Student: The site on this acyl carrier protein from Actinomycetes includes the serine that normally bears the phosphopantetheine arm. Here are the starting sequences, each numbered sequentially.

Target: MNAIEDRLAHLLTTRFGLTTGDLHRDATFADLEIDSISLVELAVISESEFGVALGEDEFTKDHTLRTAAELLAGKGARV

Nanobody binder: QVQLVESGGGPVEAGGSLRLSCAASGRTSGIDLMAWFRQAPGKEREFLSVLRWSDGSASIADSVKGRFTMSRDPAKITVYLQMNGLKPEDTAVYYCAAFTVVISSSGSVRIVVRDWGQGTQVTVSS

Predicted structure:
């Protein structure tokens, strides 16, 4: 996994109680049972952690760790 | 719409402590998240902390972890930011935000309503 994926995985494990065994780069947030409010919370945290402008509704249940990281990279995220 | 009023800012000496409050009023039954941000002159707004209203759990930004904590009083519909070990670099306007998440019948996020307070100034002198 790349550095952005690693940082997102860290947020998911520390904030939402997921284990590293659950976190494939291609599991969807729906598969991980991350609810809609948690996705908003993740977006709020990620904007500051990655230094990007990110709408609160930009992460969706269909995103994966990989595609969420690609979204952040496209907005200029750095770790 | 939610109205947010921050208080508790002011001048403080380096190493000191302040407790900021943010009282919510209006349509508060829909609040899902409350958060603290700050903005120093010439800088972008910085996330500090977010609290999930349903259970009071909070996340703190790494930059202030160990010094700042967020909590709530659900009876007063109020959140707090306890700030310890303050440094001149903490000088900023501190903003409270509330987020209401509207979810469609399909379970997808439809809209996020964000309400802001007008901010409270914290000035840390050396």
């Amino acid at each position: 996994m790349n550095a952005i994926e690693d940082r997102l995985a860290h947020l998911l494990t520390t904030r939402f109680g997921l284990t590293t065994g659950d976190l494939h780069r291609d599991a969807t947030f729906a598969d991980l049972e991350i609810d809609s409010i948690s996705l908003v919370e993740l977006a709020v945290i990620s904007e500051s952690e990655f230094g990007v402008a990110l709408g609160e509704d930009e992460f969706t249940k269909d995103h994966t760790l990989r595609t969420a990281a690609e979204l952040l990279a496209g907005k200029g995220a750095r770790v | 719409q939610v109205q947010l009023v921050e208080s508790g800012g002011g001048p403080v000496e380096a190493g000191g402590s302040l407790r900021l409050s943010c009282a919510a009023s209006g349509r508060t039954s829909g609040i899902d998240l409350m958060a603290w941000f700050r903005q120093a002159p010439g800088k972008e707004r910085e996330f500090l902390s977010v609290l999930r209203w349903s259970d009071g759990s909070a996340s703190i930004a790494d930059s202030v972890k160990g010094r700042f904590t967020m909590s709530r009083d659900p009876a007063k519909i109020t959140v707090y930011l306890q700030m310890n070990g303050l440094k001149p670099e903490d000088t900023a306007v501190y903003y409270c935000a509330a987020f209401t998440v509207v979810i469609s019948s399909s379970g997808s996020v439809r809209i996020v309503v964000r309400d802001w307070g007008q901010g409270t100034q914290v000035t840390v002198s050396s």

Tutor: That serine is the target's S36. All structures and outcomes here come from computation, not experiment.

Student: Take D32L+L33Y+V109T. The binder's D32 rests on target I37, L33 on I37, V40 and E41, and V109 on S36 and V40. Better, worse or a tie?

Tutor: Predicted to be far worse, with no reliable pose. Tyrosine may crowd the target helix, but no substitution is isolated.

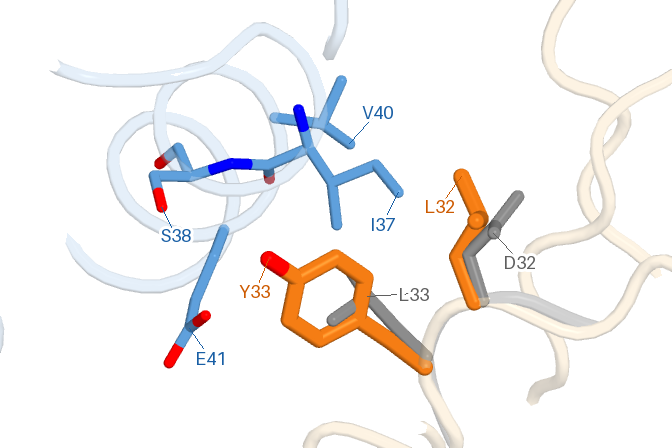
L33Y and D32L (old side chains gray, new orange) are overlaid on the earlier pose near target I37, V40 and E41 (blue). Only one of the repeated predictions is pictured each time, with dashes for its possible hydrogen bonds; the description keeps to bonds found in a majority of the models.

Student: Is S57D+A58S+R114K beneficial? Binder S57 and A58 hydrogen-bond to target R15, and R114 forms a salt bridge with target E56.

Tutor: No, it is predicted to be highly detrimental. No dependable complex emerges, and the contacts don't reveal which change is responsible.

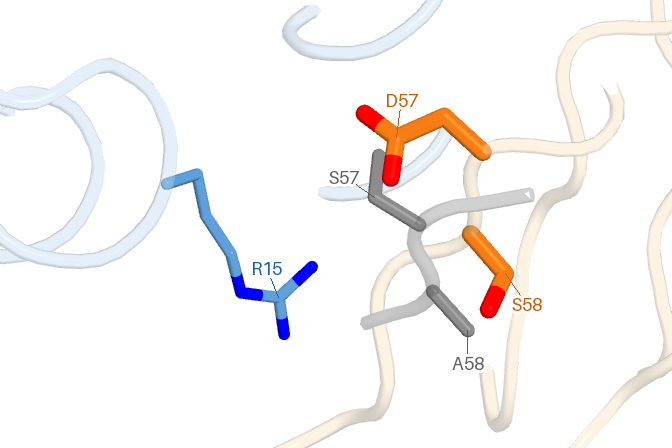
S57D and A58S are shown with target R15.

Student: How does G107N+V112P+R114Q compare? Binder G107's backbone bonds to target S36, V112 lies against V40 and E56, and R114 pairs with E56.

Tutor: It falls far short in predicted affinity, and its placement is uncertain. Proline could distort CDR3, and glutamine cannot form the salt bridge.

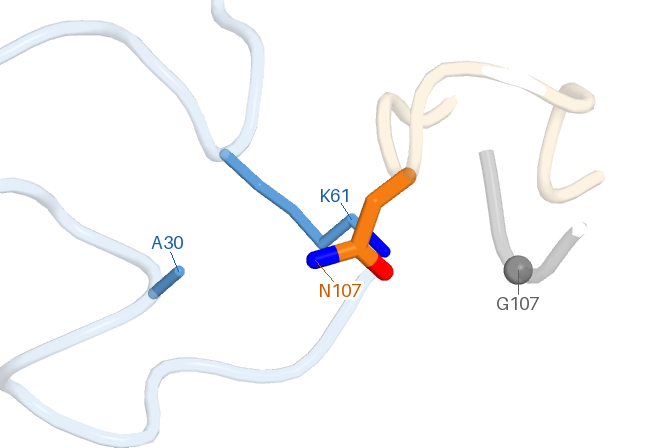
G107N is overlaid on the earlier pose near target A30 and K61.

Student: How would you tag S59N+F99Y+S108R+R110V? Binder S59 bonds to target R15, F99 sits on V44 and E56, S108 grazes K61, and R110 has no stable partner.

Tutor: Better, as modelled, so it becomes the best design so far. N59 lies against target R15 and I45 and hydrogen-bonds to E41. Y99 keeps the old ring's partners, while R108 and V110 only brush the target. Binder D62 gains a salt bridge with R15, though binder K65 nears that same positive charge. The new polar contacts may help, but credit cannot be assigned.

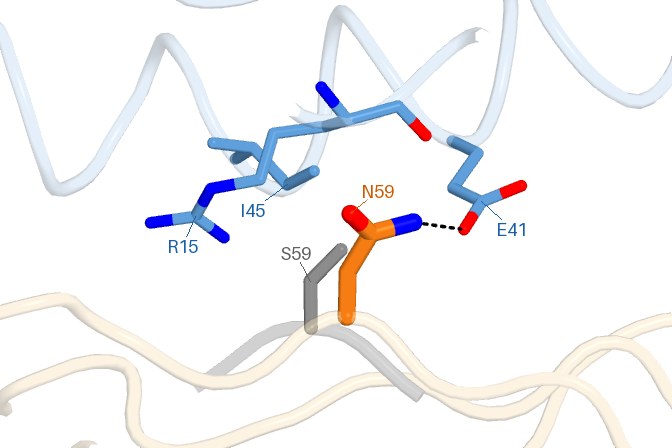
S59N is shown with target R15, E41 and I45.

Student: Does S54D help? This CDR2 serine makes no lasting target contact.

Tutor: Yes, it is predicted to help and is carried forward. D54 has no partner either. Binder K65 no longer sits near target R15, which may ease repulsion, but the link is unclear.

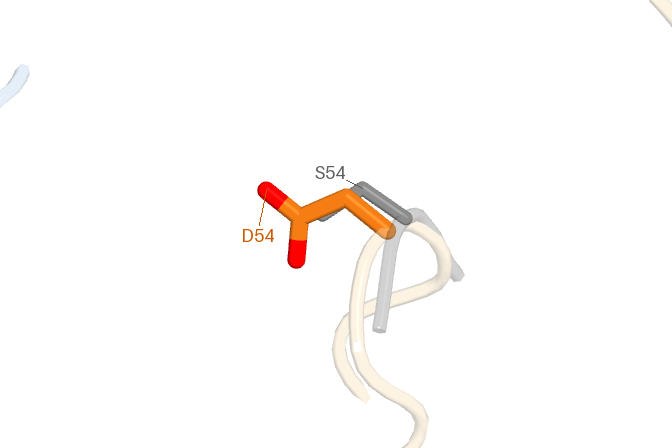
S54D is shown with no target residue close enough to draw.

Student: How does D32E compare, given binder D32's contact with target I37?

Tutor: It closely matches the best design so far in predicted affinity and is not kept. Glutamate still rests on I37, so its extra length apparently adds little.

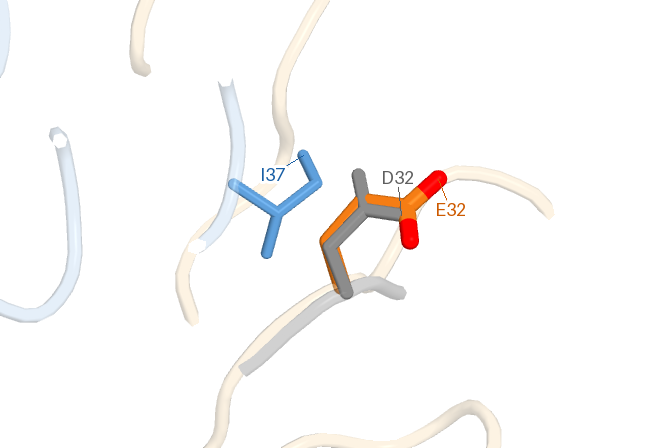
D32E is shown with target I37.

Student: What is the tag for R52Y+G107Y+V109Y? Binder R52 pairs with target D35, hydrogen-bonds to S38 and leans on I37. G107 bonds to S36, and V109 skims S36, V40 and D57.

Tutor: Far worse by prediction, without a trustworthy pose. Either the lost charge or the added bulk could be responsible.

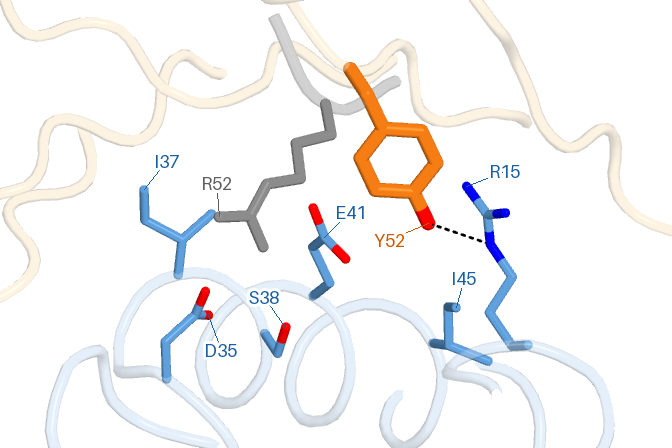
R52Y is shown with target D35, I37, S38 and E41.

Student: Is R52L beneficial, replacing only that partner of target D35, I37 and S38?

Tutor: No, the predicted harm is large, and again no convincing pose is found. Leucine, like tyrosine, cannot supply a salt bridge, which suggests that arginine's charge and reach anchor CDR2.

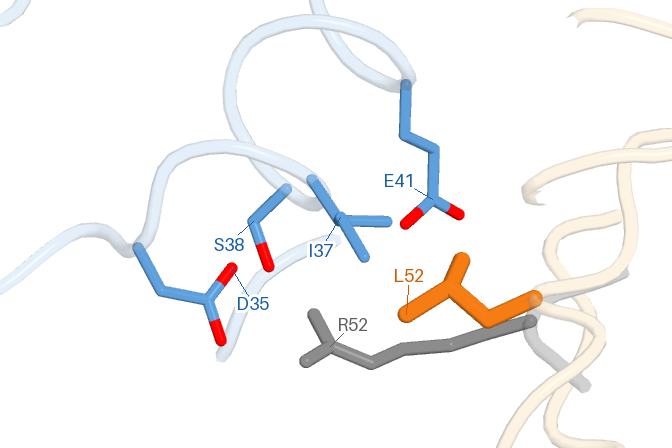
R52L is shown with target D35, I37, S38 and E41.

Student: How does V101H+R114V fare? Binder V101 nestles against target I37 and V40, and R114 pairs with E56.

Tutor: Its computed affinity falls far short. H101 makes no lasting contact, V114 touches E56 without a charge pair, and binder I103 and G107 let go of S36. Lost hydrophobic packing and lost charge may both contribute.

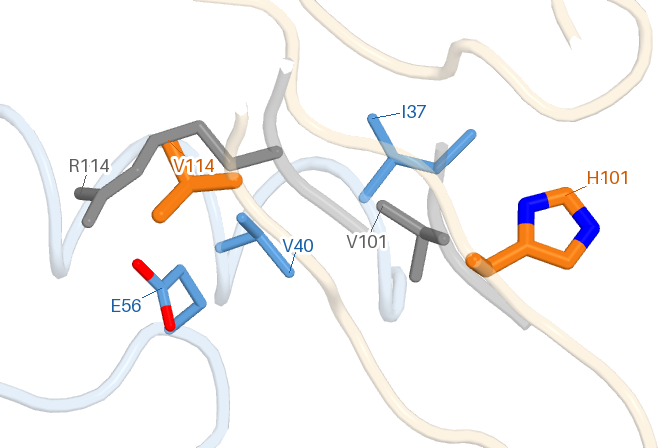
V101H and R114V are shown with target I37, V40 and E56.

Student: And V101I, at that same contact with target I37 and V40: better, worse or a tie?

Tutor: A predicted tie, so valine stays. Isoleucine keeps both partners, and binder R108 gains a salt bridge with target D62 without evident benefit. Either branched hydrophobic side chain seems to fit.

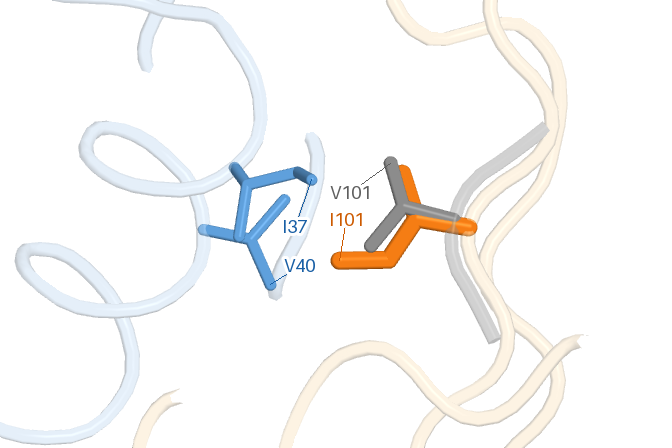
V101I is shown with target I37 and V40.

Student: Does V101M+I103Q help? Binder V101 meets target I37 and V40, and I103 rests on S36.

Tutor: No, it is predicted to hurt badly. M101 keeps those partners and reaches S36, but Q103 loses touch and binder G107's bond to S36 disappears. The longer methionine may displace the loop, though glutamine could also be responsible.

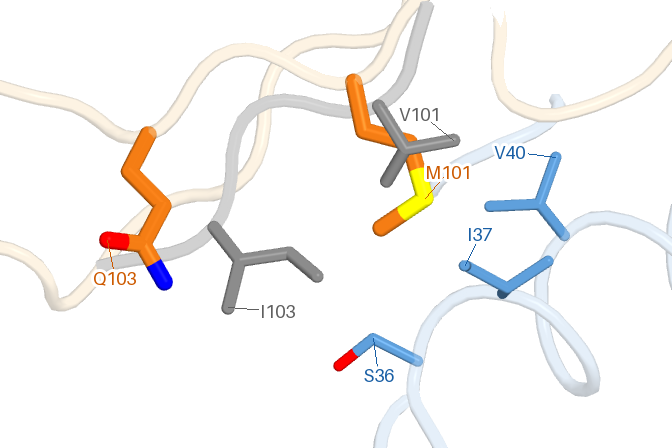
V101M and I103Q are shown with target S36, I37 and V40.

Student: How does D55T+R114K compare? Binder D55 has no regular partner, and R114 pairs with target E56.

Tutor: It is expected to outperform the best design so far and replaces it. Lysine preserves the salt bridge, while T55 stays out of contact. Shedding a negative charge may suit this acidic target, although S54D added one and helped, so the cause remains open.

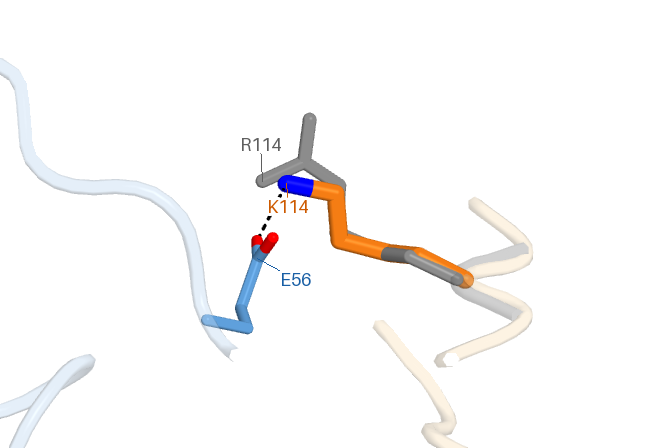
R114K is shown with target E56.

Student: Which tag goes on I103P, where the binder's isoleucine lies against target S36?

Tutor: Worse, the prediction says. Proline only grazes S36, although binder V101 now reaches it. Lost packing or a stiffer loop might be the cost in this setting.

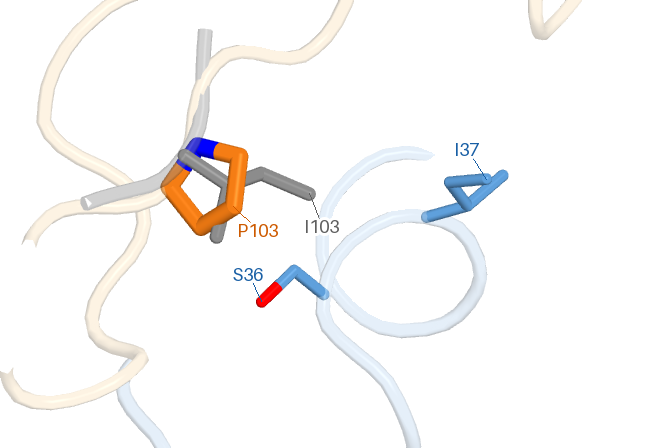
I103P is shown with target S36 and I37.

Student: Is A58P+I103P+V109R beneficial? Binder A58 now lacks a stable contact, I103 rests on target S36, and V109 skims S36, V40 and D57.

Tutor: Yes, in the model, and all three are carried forward. R109 forms a salt bridge with target D57 and hydrogen-bonds to its backbone. Neither proline holds a contact, and V101 reaches S36. Since I103P alone hurts, arginine is the likeliest source of the gain, though A58P is not separated from it.

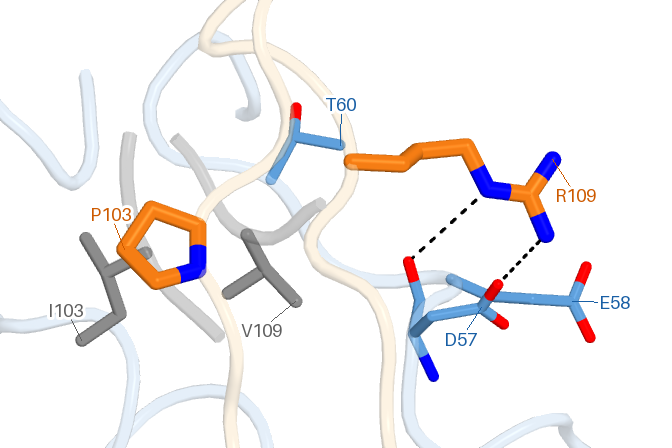
V109R and I103P are shown near target D57, E58 and T60, with the old binder overlaid on the new pose.

Student: How does Y99V compare? The binder's tyrosine lies across target V44 and E56.

Tutor: It falls far short in predicted affinity. Valine merely brushes V40, and the binder's V101, V112 and K114 lose their contacts with S36, D57 and E56, respectively. The ring probably both covers the surface and supports CDR3.

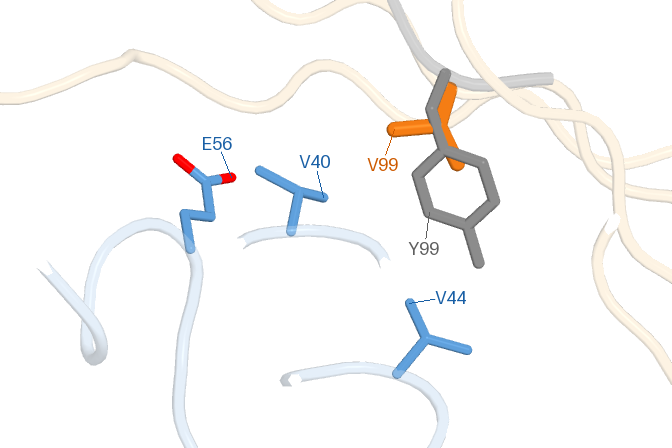
Y99V is shown with target V40, V44 and E56.

Student: What tag does L33W get? Binder L33 sits against target I37, V40 and E41.

Tutor: Far worse, as computed, with no credible pose. Tryptophan is probably too large for this spot, consistent with the earlier variant containing L33Y.

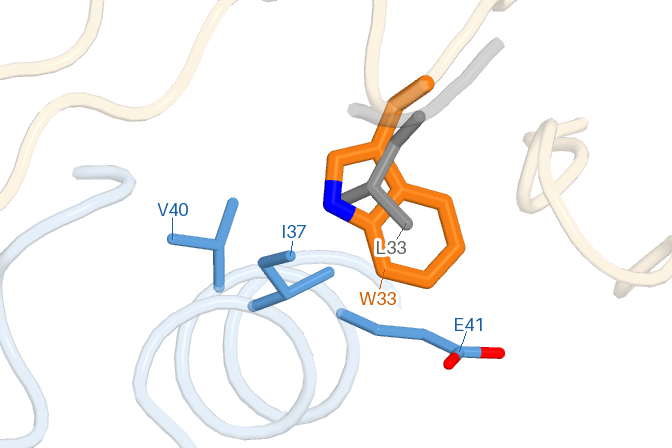
L33W is shown with target I37, V40 and E41.

Student: Which design is best overall?

Tutor: The one combining S54D+D55T+A58P+S59N+F99Y+I103P+S108R+V109R+R110V+R114K. It is predicted to be far better than the start, with a confidently modelled interface.

Its sequence is: QVQLVESGGGPVEAGGSLRLSCAASGRTSGIDLMAWFRQAPGKEREFLSVLRWDTGSPNIADSVKGRFTMSRDPAKITVYLQMNGLKPEDTAVYYCAAYTVVPSSSGRRVIVVKDWGQGTQVTVSS

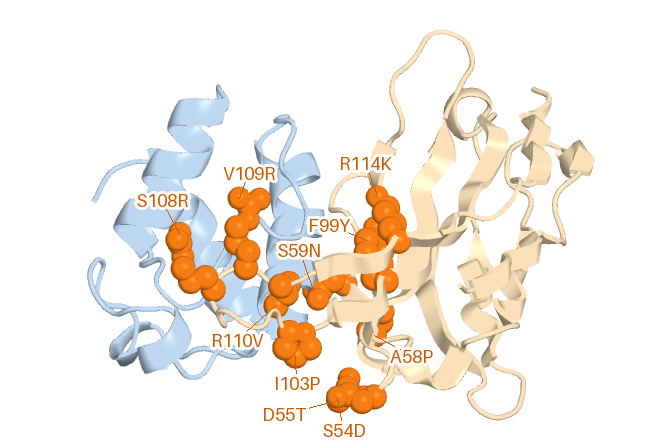
The final complex shows the target in pale blue, the binder in pale orange and side chains that differ from the start as orange spheres.

Student: What does this target want from a binder?

Tutor: The predictions favor hydrophobic packing along the target's I37, V40, V44 and I45. On the binder, that means leucine at 33, valine or isoleucine at 101 and an aromatic ring at 99, alongside the unvaried F47 and V50.

Around that patch, they favor positive side chains facing target acids: R52 for D35, arginine or lysine at 114 for E56, and probably R109 for D57. Binder N59 and D62 offer polar partners to target E41 and R15, though their separate value is untested.

They argue against large rings at binder position 33, an uncharged residue at 52, a small one at 99, and proline at 103 without compensating changes.